# Changes to an antibody Fv against the copper-binding protein CopC

Target, the copper homeostasis periplasmic binding protein CopC from Alphaproteobacteria: MRWLVFGLLIALTPGAASGHAFLDHAVPAVGATVAASPPTLQLVFSEPIEPRFSGVELASAAGGPVATGTAALDPRNPAALVLPLPTLMPGRYRVNWHVVSADTHRTEGSYEFSVGR

Starting Fv: VH: EVQLVESGGGLVQPGGSLRLSCAASGFTFSDYAIHWVRQAPGKGLEWVAAILLKSGNTYYADSVKGRFTISADTSKNTAYLQMNSLRAEDTAVYYCSRDDLLIGFDVWGQGTLVTVSS VL: DIQMTQSPSSLSASVGDRVTITCRASQDIYYYLAWYQQKPGKAPKLLIYSADKLQSGVPSRFSGSRSGTDFTLTISSLQPEDFATYYCQQDYNLPLTFGQGTKVEIK

A model of the two together, with the target as the first chain:
């Protein structure tokens, strides 16, 4: 993981690198129902991640894969990915993620959230 | 002491195959990613493929997906690029490089020339 | 794909000159930019990583800077061994992409 110590005031000092990033939390939260379509997903991991080997995919329970923007680092948090979203229809959505940490370990997982009603 | 040495280049007909090797020494091989980068004669640099040595995950440029396979044998400290269905536009010097994800491509091999010509 | 637009494509300069090469990314890549030097018949050599970090063993006359999506490599006082082709490269997203290169020639 490249974290830009001099150009980034939010320097996450990894503890003894575990070698495995896991999902710490998300916005919308894992399992949440939100009233309106969120403009982005934010996924926050337990340690900084390499954006070039990492990604997030979204699928609708009713409609299959959802076209989204490309996941990018949060400007303020090198452990977070932000995925730009189209306007989502009400329904249940599955988020699949895969990330690579600075020591080249890859992890993956999934969760769901719902929009509306 | 840190070194990468490519081999396996040569002249091949379109549609043919070659396997390139990238032999590593002087560092803990499995701590890095290995990339292949190519340079057509008189042209710039083009990224081709990468392998994350701890996980085995591989990544490819669209121009080579389905035709090239990057792999590694950690017991031999060697990465490979299997190139199939070669085309004239694959003609280039092929470099391997290591990537520690903190600094990037800090060590490169000398390159091996692949010429694809009828 | 992230396009890296490098300028100029070539320049002529004398020993002692200050040389500036620029590179523009087609989208935000933060600090995920490297600069390489390549001499004829040789592999590229890393000069600058993370936009402004000097690689070990590289002379301090080389420096890098970032303003938004615009990146600059500066050679403060050109030396005879600095006549080469220079490439910027983003390593923020795959595919990794390089600028077209800038050839620095003897005036």
């Amino acid at each position: 993981m490249r974290w830009l110590v001099f150009g980034l005031l939010i320097a996450l000092t990894p503890g003894a690198a575990s070698g495995h990033a896991f999902l710490d939390h998300a916005v919308p939260a894992v399992g949440a129902t939100v009233a309106a379509s969120p403009p982005t997903l934010q996924l926050v991991f337990s340690e900084p991640i390499e954006p070039r080997f990492s990604g997030v995919e979204l699928a609708s329970a009713a409609g299959g894969p959802v076209a989204t923007g490309t996941a990018a680092l949060d400007p303020r948090n090198p452990a977070a990915l932000v995925l730009p979203l189209p306007t989502l229809m009400p329904g249940r959505y599955r988020v699949n993620w895969h990330v690579v940490s600075a020591d080249t370990h890859r992890t993956e997982g999934s969760y769901e959230f719902s929009v509306g009603r | 002491e840190v070194q990468l040495v490519e081999s396996g280049g040569g002249l091949v007909q379109p549609g043919g195959s070659l396997r390139l090797s990238c032999a590593a020494s002087g560092f803990t091989f499995s701590d890095y990613a290995i990339h292949w980068v190519r340079q057509a004669p008189g042209k710039g640099l083009e990224w081709v493929a990468a392998i994350l040595l701890k996980s085995g995950n591989t990544y490819y440029a669209d121009s080579v997906k389905g035709r090239f396979t990057i792999s590694a044998d950690t017991s031999k400290n060697t990465a490979y690029l299997q190139m199939n269905s070669l085309r004239a536009e694959d003609t280039a010097v092929y470099y391997c490089s290591r990537d520690d994800l903190l600094i990037g491509f800090d060590v490169w091999g000398q390159g091996t020339l692949v010429t694809v010509s009828s | 794909d992230i396009q890296m637009t490098q300028s100029p494509s070539s320049l002529s300069a004398s020993v002692g000159d200050r040389v500036t090469i620029t590179c523009r990314a087609s989208q935000d890549i933060y600090y995920y930019l490297a600069w390489y030097q390549q001499k004829p018949g040789k592999a590229p050599k890393l000069l600058i990583y993370s936009a402004d970090k000097l690689q070990s063993g590289v002379p301090s006359r080389f420096s890098g800077s970032r303003s938004g999506t615009d990146f600059t490599l500066t050679i403060s006082s050109l030396q005879p061994e600095d006549f080469a082709t220079y490439y910027c490269q983003q390593d923020y997203n795959l595919p990794l992409t390089f600028g077209q290169g800038t050839k620095v020639e003897i005036k």

The site combines a CopC loop carrying Glu50, Pro51, Arg52 and Phe53, another around Leu73 and Pro75, and the strands and turn from Val100 to Arg106. Initially, heavy CDR-H2 lies against Phe53 and the Val100–Arg106 stretch, heavy Asp99 and light Asp91 form salt bridges with Arg52, and light-chain tyrosines cover Pro51, Leu73 and Pro75.

Nothing here is measured: all structures and outcomes are computed predictions. Fv residues are labelled heavy or light and numbered sequentially along each chain; unlabelled residues belong to CopC. The parent is the best design so far.

## Trial 1: heavy N57Y

The heavy N57Y variant's affinity is estimated to be higher than the parent's. In CDR-H2, heavy Asn57 only packs against Arg106, whereas the tyrosine also hydrogen-bonds to it. A long, polar-tipped ring probably suits the arginine well enough to outweigh light Tyr92 losing touch with Ala72. This becomes the parent.

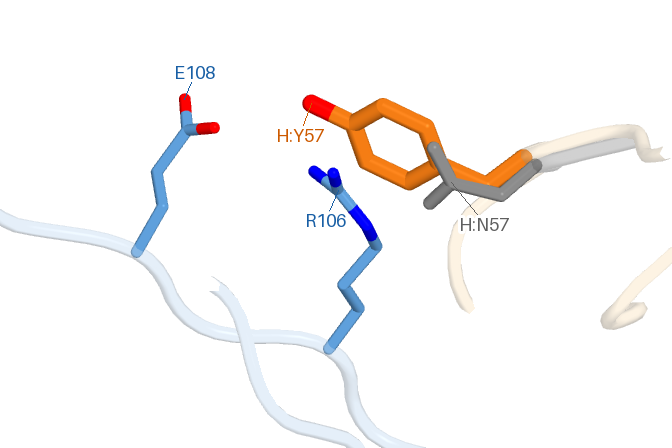
Heavy N57Y near Arg106 and Glu108, with the old side chain gray, the new one orange and target residues blue. The close-ups each come from a single predicted structure, whose polar contacts are dashed; only those that persist from model to model count as bonds in the text.

## Trial 2: heavy L101G, light Y49M

With heavy L101G/light Y49M, predicted binding trails the parent's. The variant cannot be placed reliably, so its contacts are unknown. In the parent, heavy Leu101 of CDR-H3 rests on Phe53, Ala102 and Thr104, while framework light Tyr49 makes no lasting contact. Losing the leucine side chain is the likelier cause, though it is not isolated. The parent stays.

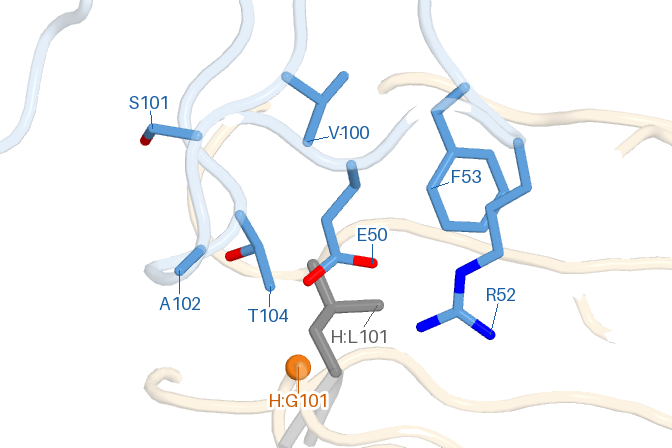
Heavy L101G with Glu50, Arg52, Phe53, Ala102 and Thr104.

## Trial 3: heavy L52T/Y59L, light Y49V

Under heavy L52T/Y59L and light Y49V, the interface is expected to become much weaker. No dependable binding geometry emerges. In the parent's CDR-H2, heavy Leu52 covers Phe53 and Val100, and heavy Tyr59 meets Phe53 and hydrogen-bonds to Arg106; light Tyr49 has no stable partner. Shrinking both heavy residues plausibly uncovers Phe53, but the blame cannot be divided. All three changes are dropped.

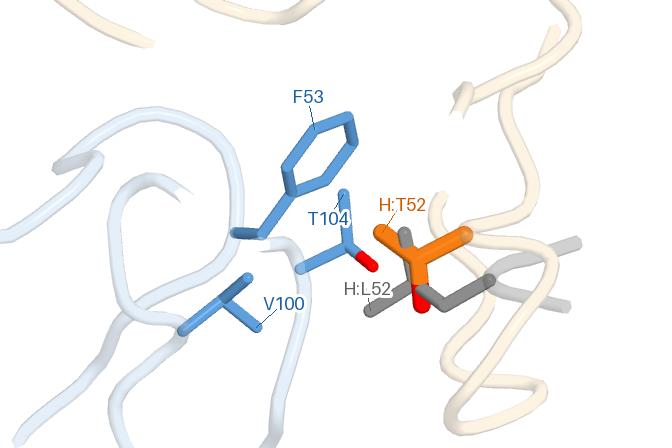
Heavy L52T with Phe53, Val100 and Thr104.

## Trial 4: heavy D99E, light Y30I/D91K

Heavy D99E with light Y30I/D91K strengthens predicted binding. Heavy Glu99 in CDR-H3 preserves the salt bridge to Arg52. In CDR-L1, light Ile30 reaches Leu73 as well as Pro75, where the tyrosine touched only the proline.

In CDR-L3, light Lys91 gives up the aspartate's salt bridge to Arg2, still lies against Arg52, and hydrogen-bonds to it through its backbone. It also puts a positive charge beside that arginine, and heavy Lys54 loses its bond to the Asp103 backbone. The added hydrophobic contact and new hydrogen bond may offset these costs, but no change earns individual credit. All three carry forward.

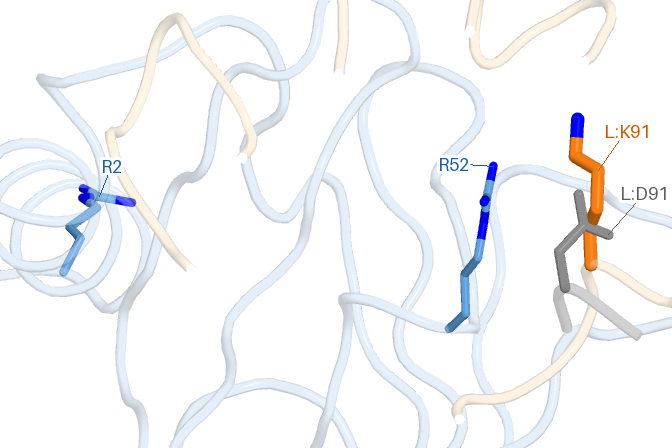
Light D91K with Arg2 and Arg52.

## Trial 5: light Y32V/Y92M

Under light Y32V/Y92M, computed affinity moves downward. Both tyrosines, in CDR-L1 and CDR-L3, cover Pro51 and Leu73, and light Tyr92 also hydrogen-bonds to the backbones of Arg52 and Leu73. Light Val32 makes no lasting contact, light Met92 retains only Pro51, and light Lys91 stops packing on Arg52. A new bond from heavy Ser55 to the Thr104 backbone apparently cannot make up for the broad rings. The parent stays.

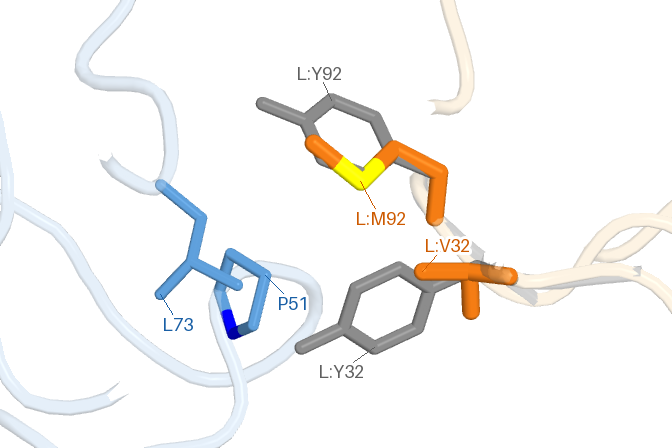
Light Y32V/Y92M with Pro51 and Leu73, the old binder laid onto the new pose.

## Trial 6: heavy L52I/K54R

A first look at heavy L52I/K54R: it seems to help predicted binding. Heavy Ile52 keeps Phe53 and Val100 and adds Thr104. Heavy Lys54 touched His105 and made a backbone hydrogen bond to Thr104; the arginine packs on both and hydrogen-bonds to Thr104 and the Asp103 backbone. Its several donor groups plausibly suit this polar turn, although either change could supply the gain. Both are kept.

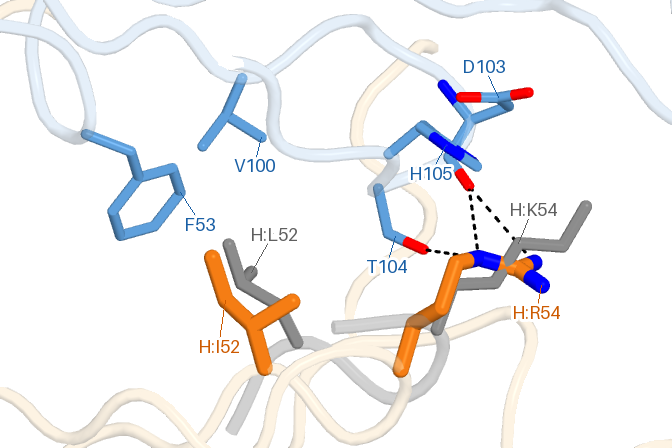
Heavy L52I/K54R with Phe53, Val100, Asp103, Thr104 and His105.

## Trial 7: heavy I52V/Y57H, light L96D

The heavy I52V/Y57H, light L96D variant has a lower estimated affinity than the parent. Heavy Val52 holds Phe53 but loses Val100 and Thr104. Heavy His57 still lies against Arg106, without the tyrosine's hydrogen bond. In CDR-L3, light Asp96 turns the leucine's glancing contact with Arg52 into a salt bridge, and heavy Ser55 now touches Arg106. The shorter CDR-H2 side chains probably cost more than these additions return. None is kept.

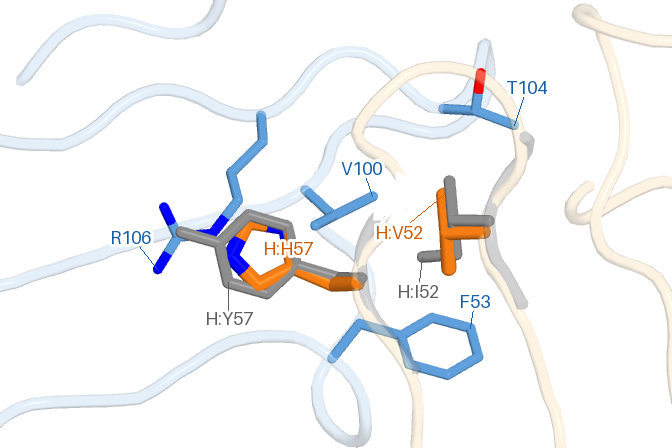
Heavy I52V/Y57H with Phe53, Val100, Thr104 and Arg106.

## Trial 8: heavy Y59K

Predicted binding by heavy Y59K falls far behind the parent's. Heavy Tyr59 sits against Phe53, and with lysine the complex has no trustworthy arrangement. A flexible, charged chain is presumably a poor substitute for ring-to-ring packing. The tyrosine stays.

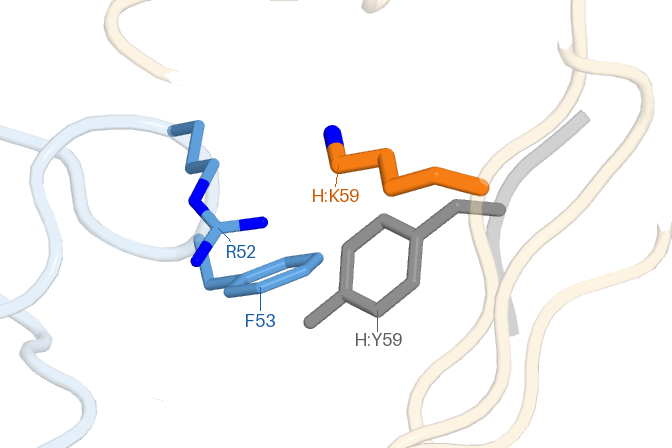
Heavy Y59K with Arg52 and Phe53.

## Trial 9: light D28I

Under light D28I, the modelled interface becomes neither stronger nor weaker. Light Asp28 in CDR-L1 just grazes Pro75, and isoleucine finds no consistent partner. The position seems too peripheral for added hydrophobicity to matter. The parent stays.

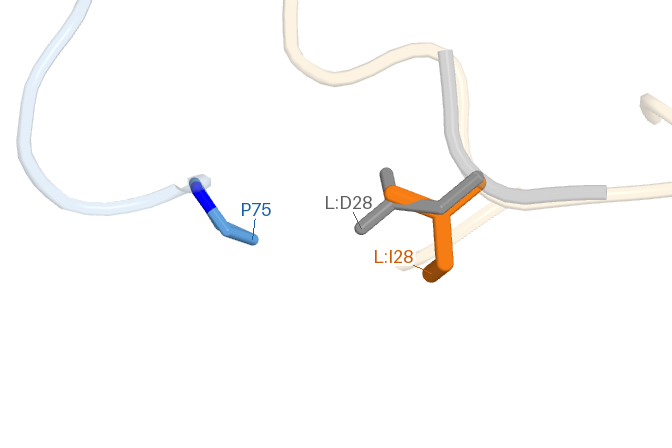
Light D28I with Pro75.

## Trial 10: light N93M/L96D

Light N93M/L96D leaves predicted binding about unchanged. In CDR-L3, light Asn93 brushes Arg52, and methionine brushes both Arg52 and Thr70. Light Asp96 again replaces a faint contact with a salt bridge to Arg52. That arginine already pairs with heavy Glu99, so another acid may barely repay the cost of shedding its water. Neither change is kept.

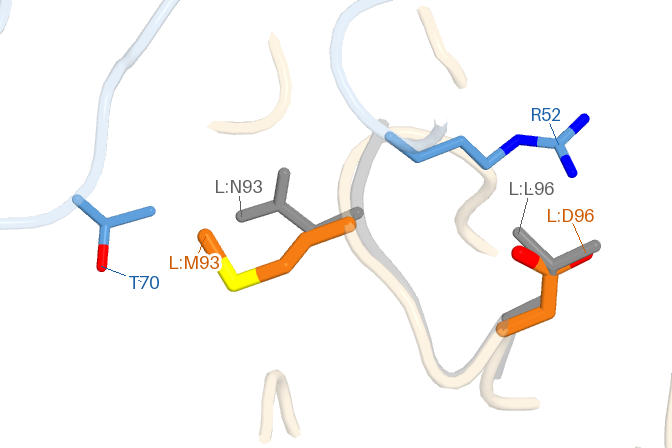
Light N93M/L96D with Arg52 and Thr70.

## Trial 11: heavy Y59I

Under heavy Y59I, computed affinity drops sharply. The tyrosine that meets Phe53 is gone, and the variant has no reliable placement. Since isoleucine fares badly, as did lysine and the leucine-containing variant of trial 3, hydrophobicity alone looks insufficient; the ring's shape and reach probably matter. The parent stays.

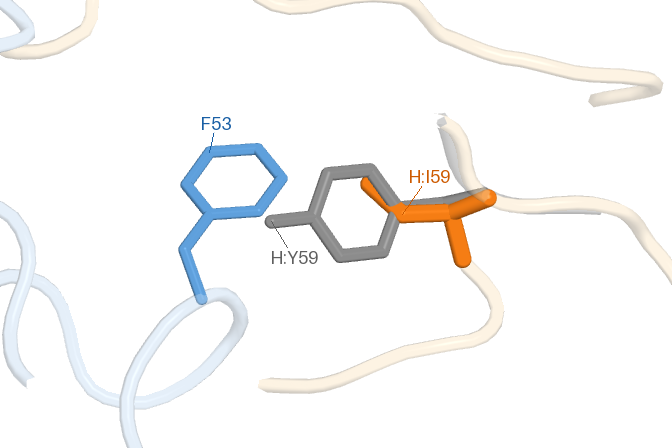
Heavy Y59I with Phe53, the variant laid onto the earlier design's pose.

## Trial 12: heavy Y57H/L101I

A first look at heavy Y57H/L101I: it seems to hurt predicted binding greatly. Heavy His57 again touches Arg106 without a hydrogen bond. Heavy Leu101 spans Glu50, Phe53, Ala102 and Thr104, but isoleucine keeps only Glu50 and Ala102. Branching nearer the backbone may prevent it from filling the same space, though the histidine could share the blame. Both are dropped.

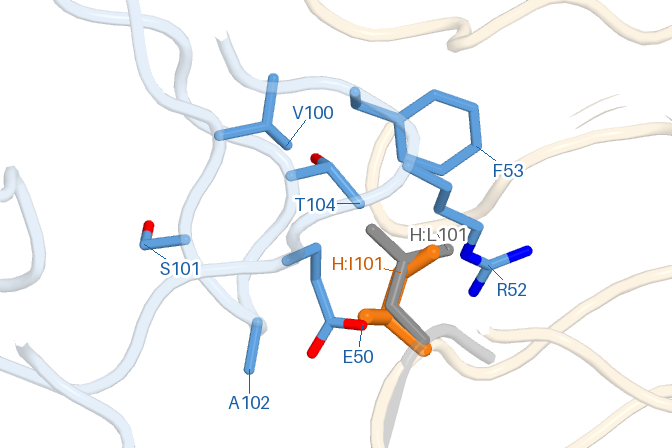
Heavy L101I with Glu50, Arg52, Phe53, Ala102 and Thr104.

## Trial 13: heavy L102F

The heavy L102F variant's affinity is estimated to be below the parent's. Heavy Leu102 in CDR-H3 rests on Ala102, which phenylalanine only skims, and heavy Ile52 loses Val100. The rigid, bulkier ring may fit poorly and shift the neighbouring packing. The leucine stays.

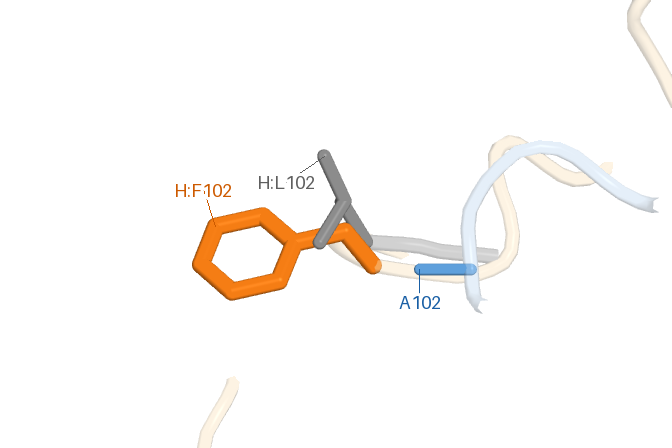
Heavy L102F with the target's Ala102.

## Trial 14: heavy L101V

Modelled binding by heavy L101V trails the parent's by a wide margin. Like isoleucine, valine keeps Glu50 and Ala102 but loses Phe53 and Thr104. This change stands alone, which supports the inference that leucine's reach is needed here. The parent stays.

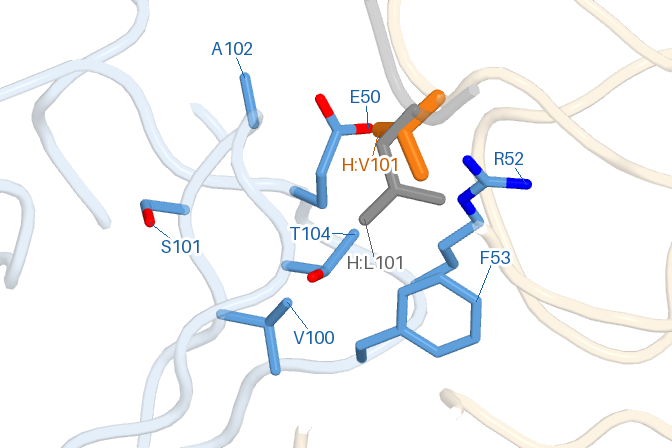
Heavy L101V with Glu50, Arg52, Phe53, Ala102 and Thr104.

## Trial 15: light I30L/K91L

Under light I30L/K91L, the interface is predicted to become stronger. Light Leu30 covers Leu73 and Pro75, as isoleucine did. Light Leu91 no longer packs on Arg52 but keeps the backbone hydrogen bond and removes the adjacent positive charge. Heavy Leu101 gains its own backbone bond to Arg52. Relief of repulsion is a plausible explanation, although the changes are not separated. Both are kept.

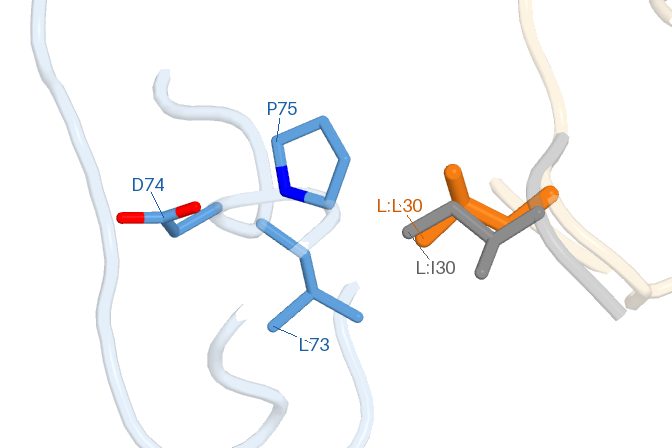
Light I30L with Leu73, Asp74 and Pro75.

## What CopC wants from a binder

The best design comes from trial 15, with a confidently modelled interface and predicted binding far above the start. It carries heavy L52I/K54R/N57Y/D99E and light Y30L/D91L.

Final Fv: VH: EVQLVESGGGLVQPGGSLRLSCAASGFTFSDYAIHWVRQAPGKGLEWVAAIILRSGYTYYADSVKGRFTISADTSKNTAYLQMNSLRAEDTAVYYCSREDLLIGFDVWGQGTLVTVSS VL: DIQMTQSPSSLSASVGDRVTITCRASQDILYYLAWYQQKPGKAPKLLIYSADKLQSGVPSRFSGSRSGTDFTLTISSLQPEDFATYYCQQLYNLPLTFGQGTKVEIK

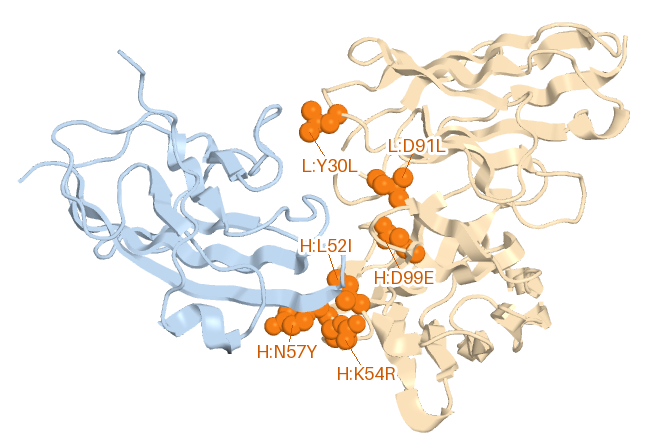
The final complex, with CopC pale blue, the Fv pale orange and side chains that differ from the start as orange spheres.

The predictions favor close, shape-matched packing around Phe53. Heavy Tyr59 and heavy Leu101 have the clearest support, since single changes at either are very costly. Heavy Ile52 and light Leu94 complete that cluster, with heavy Leu102 nearby on Ala102.

Along Asp103–Arg106, they favor long side chains able to hydrogen-bond: heavy Arg54 and heavy Tyr57, although the latter only packs on Arg106 in the final model. Over Pro51, Leu73 and Pro75, they favor light Tyr32 and light Tyr92, with an aliphatic residue at light 30. Arg52 appears well served by the acid at heavy 99, backbone hydrogen bonds and an uncharged light 91.

The changes to avoid, by these predictions, are replacing the ring at heavy 59 with an aliphatic or charged chain, shortening or β-branching heavy 101, putting phenylalanine at heavy 102, and removing both light-chain tyrosines. Variants that shrink heavy 52 or heavy 57 also fare worse, though always alongside other changes. Another acid beside Arg52 or a hydrophobic residue at peripheral light 28 brings no evident gain.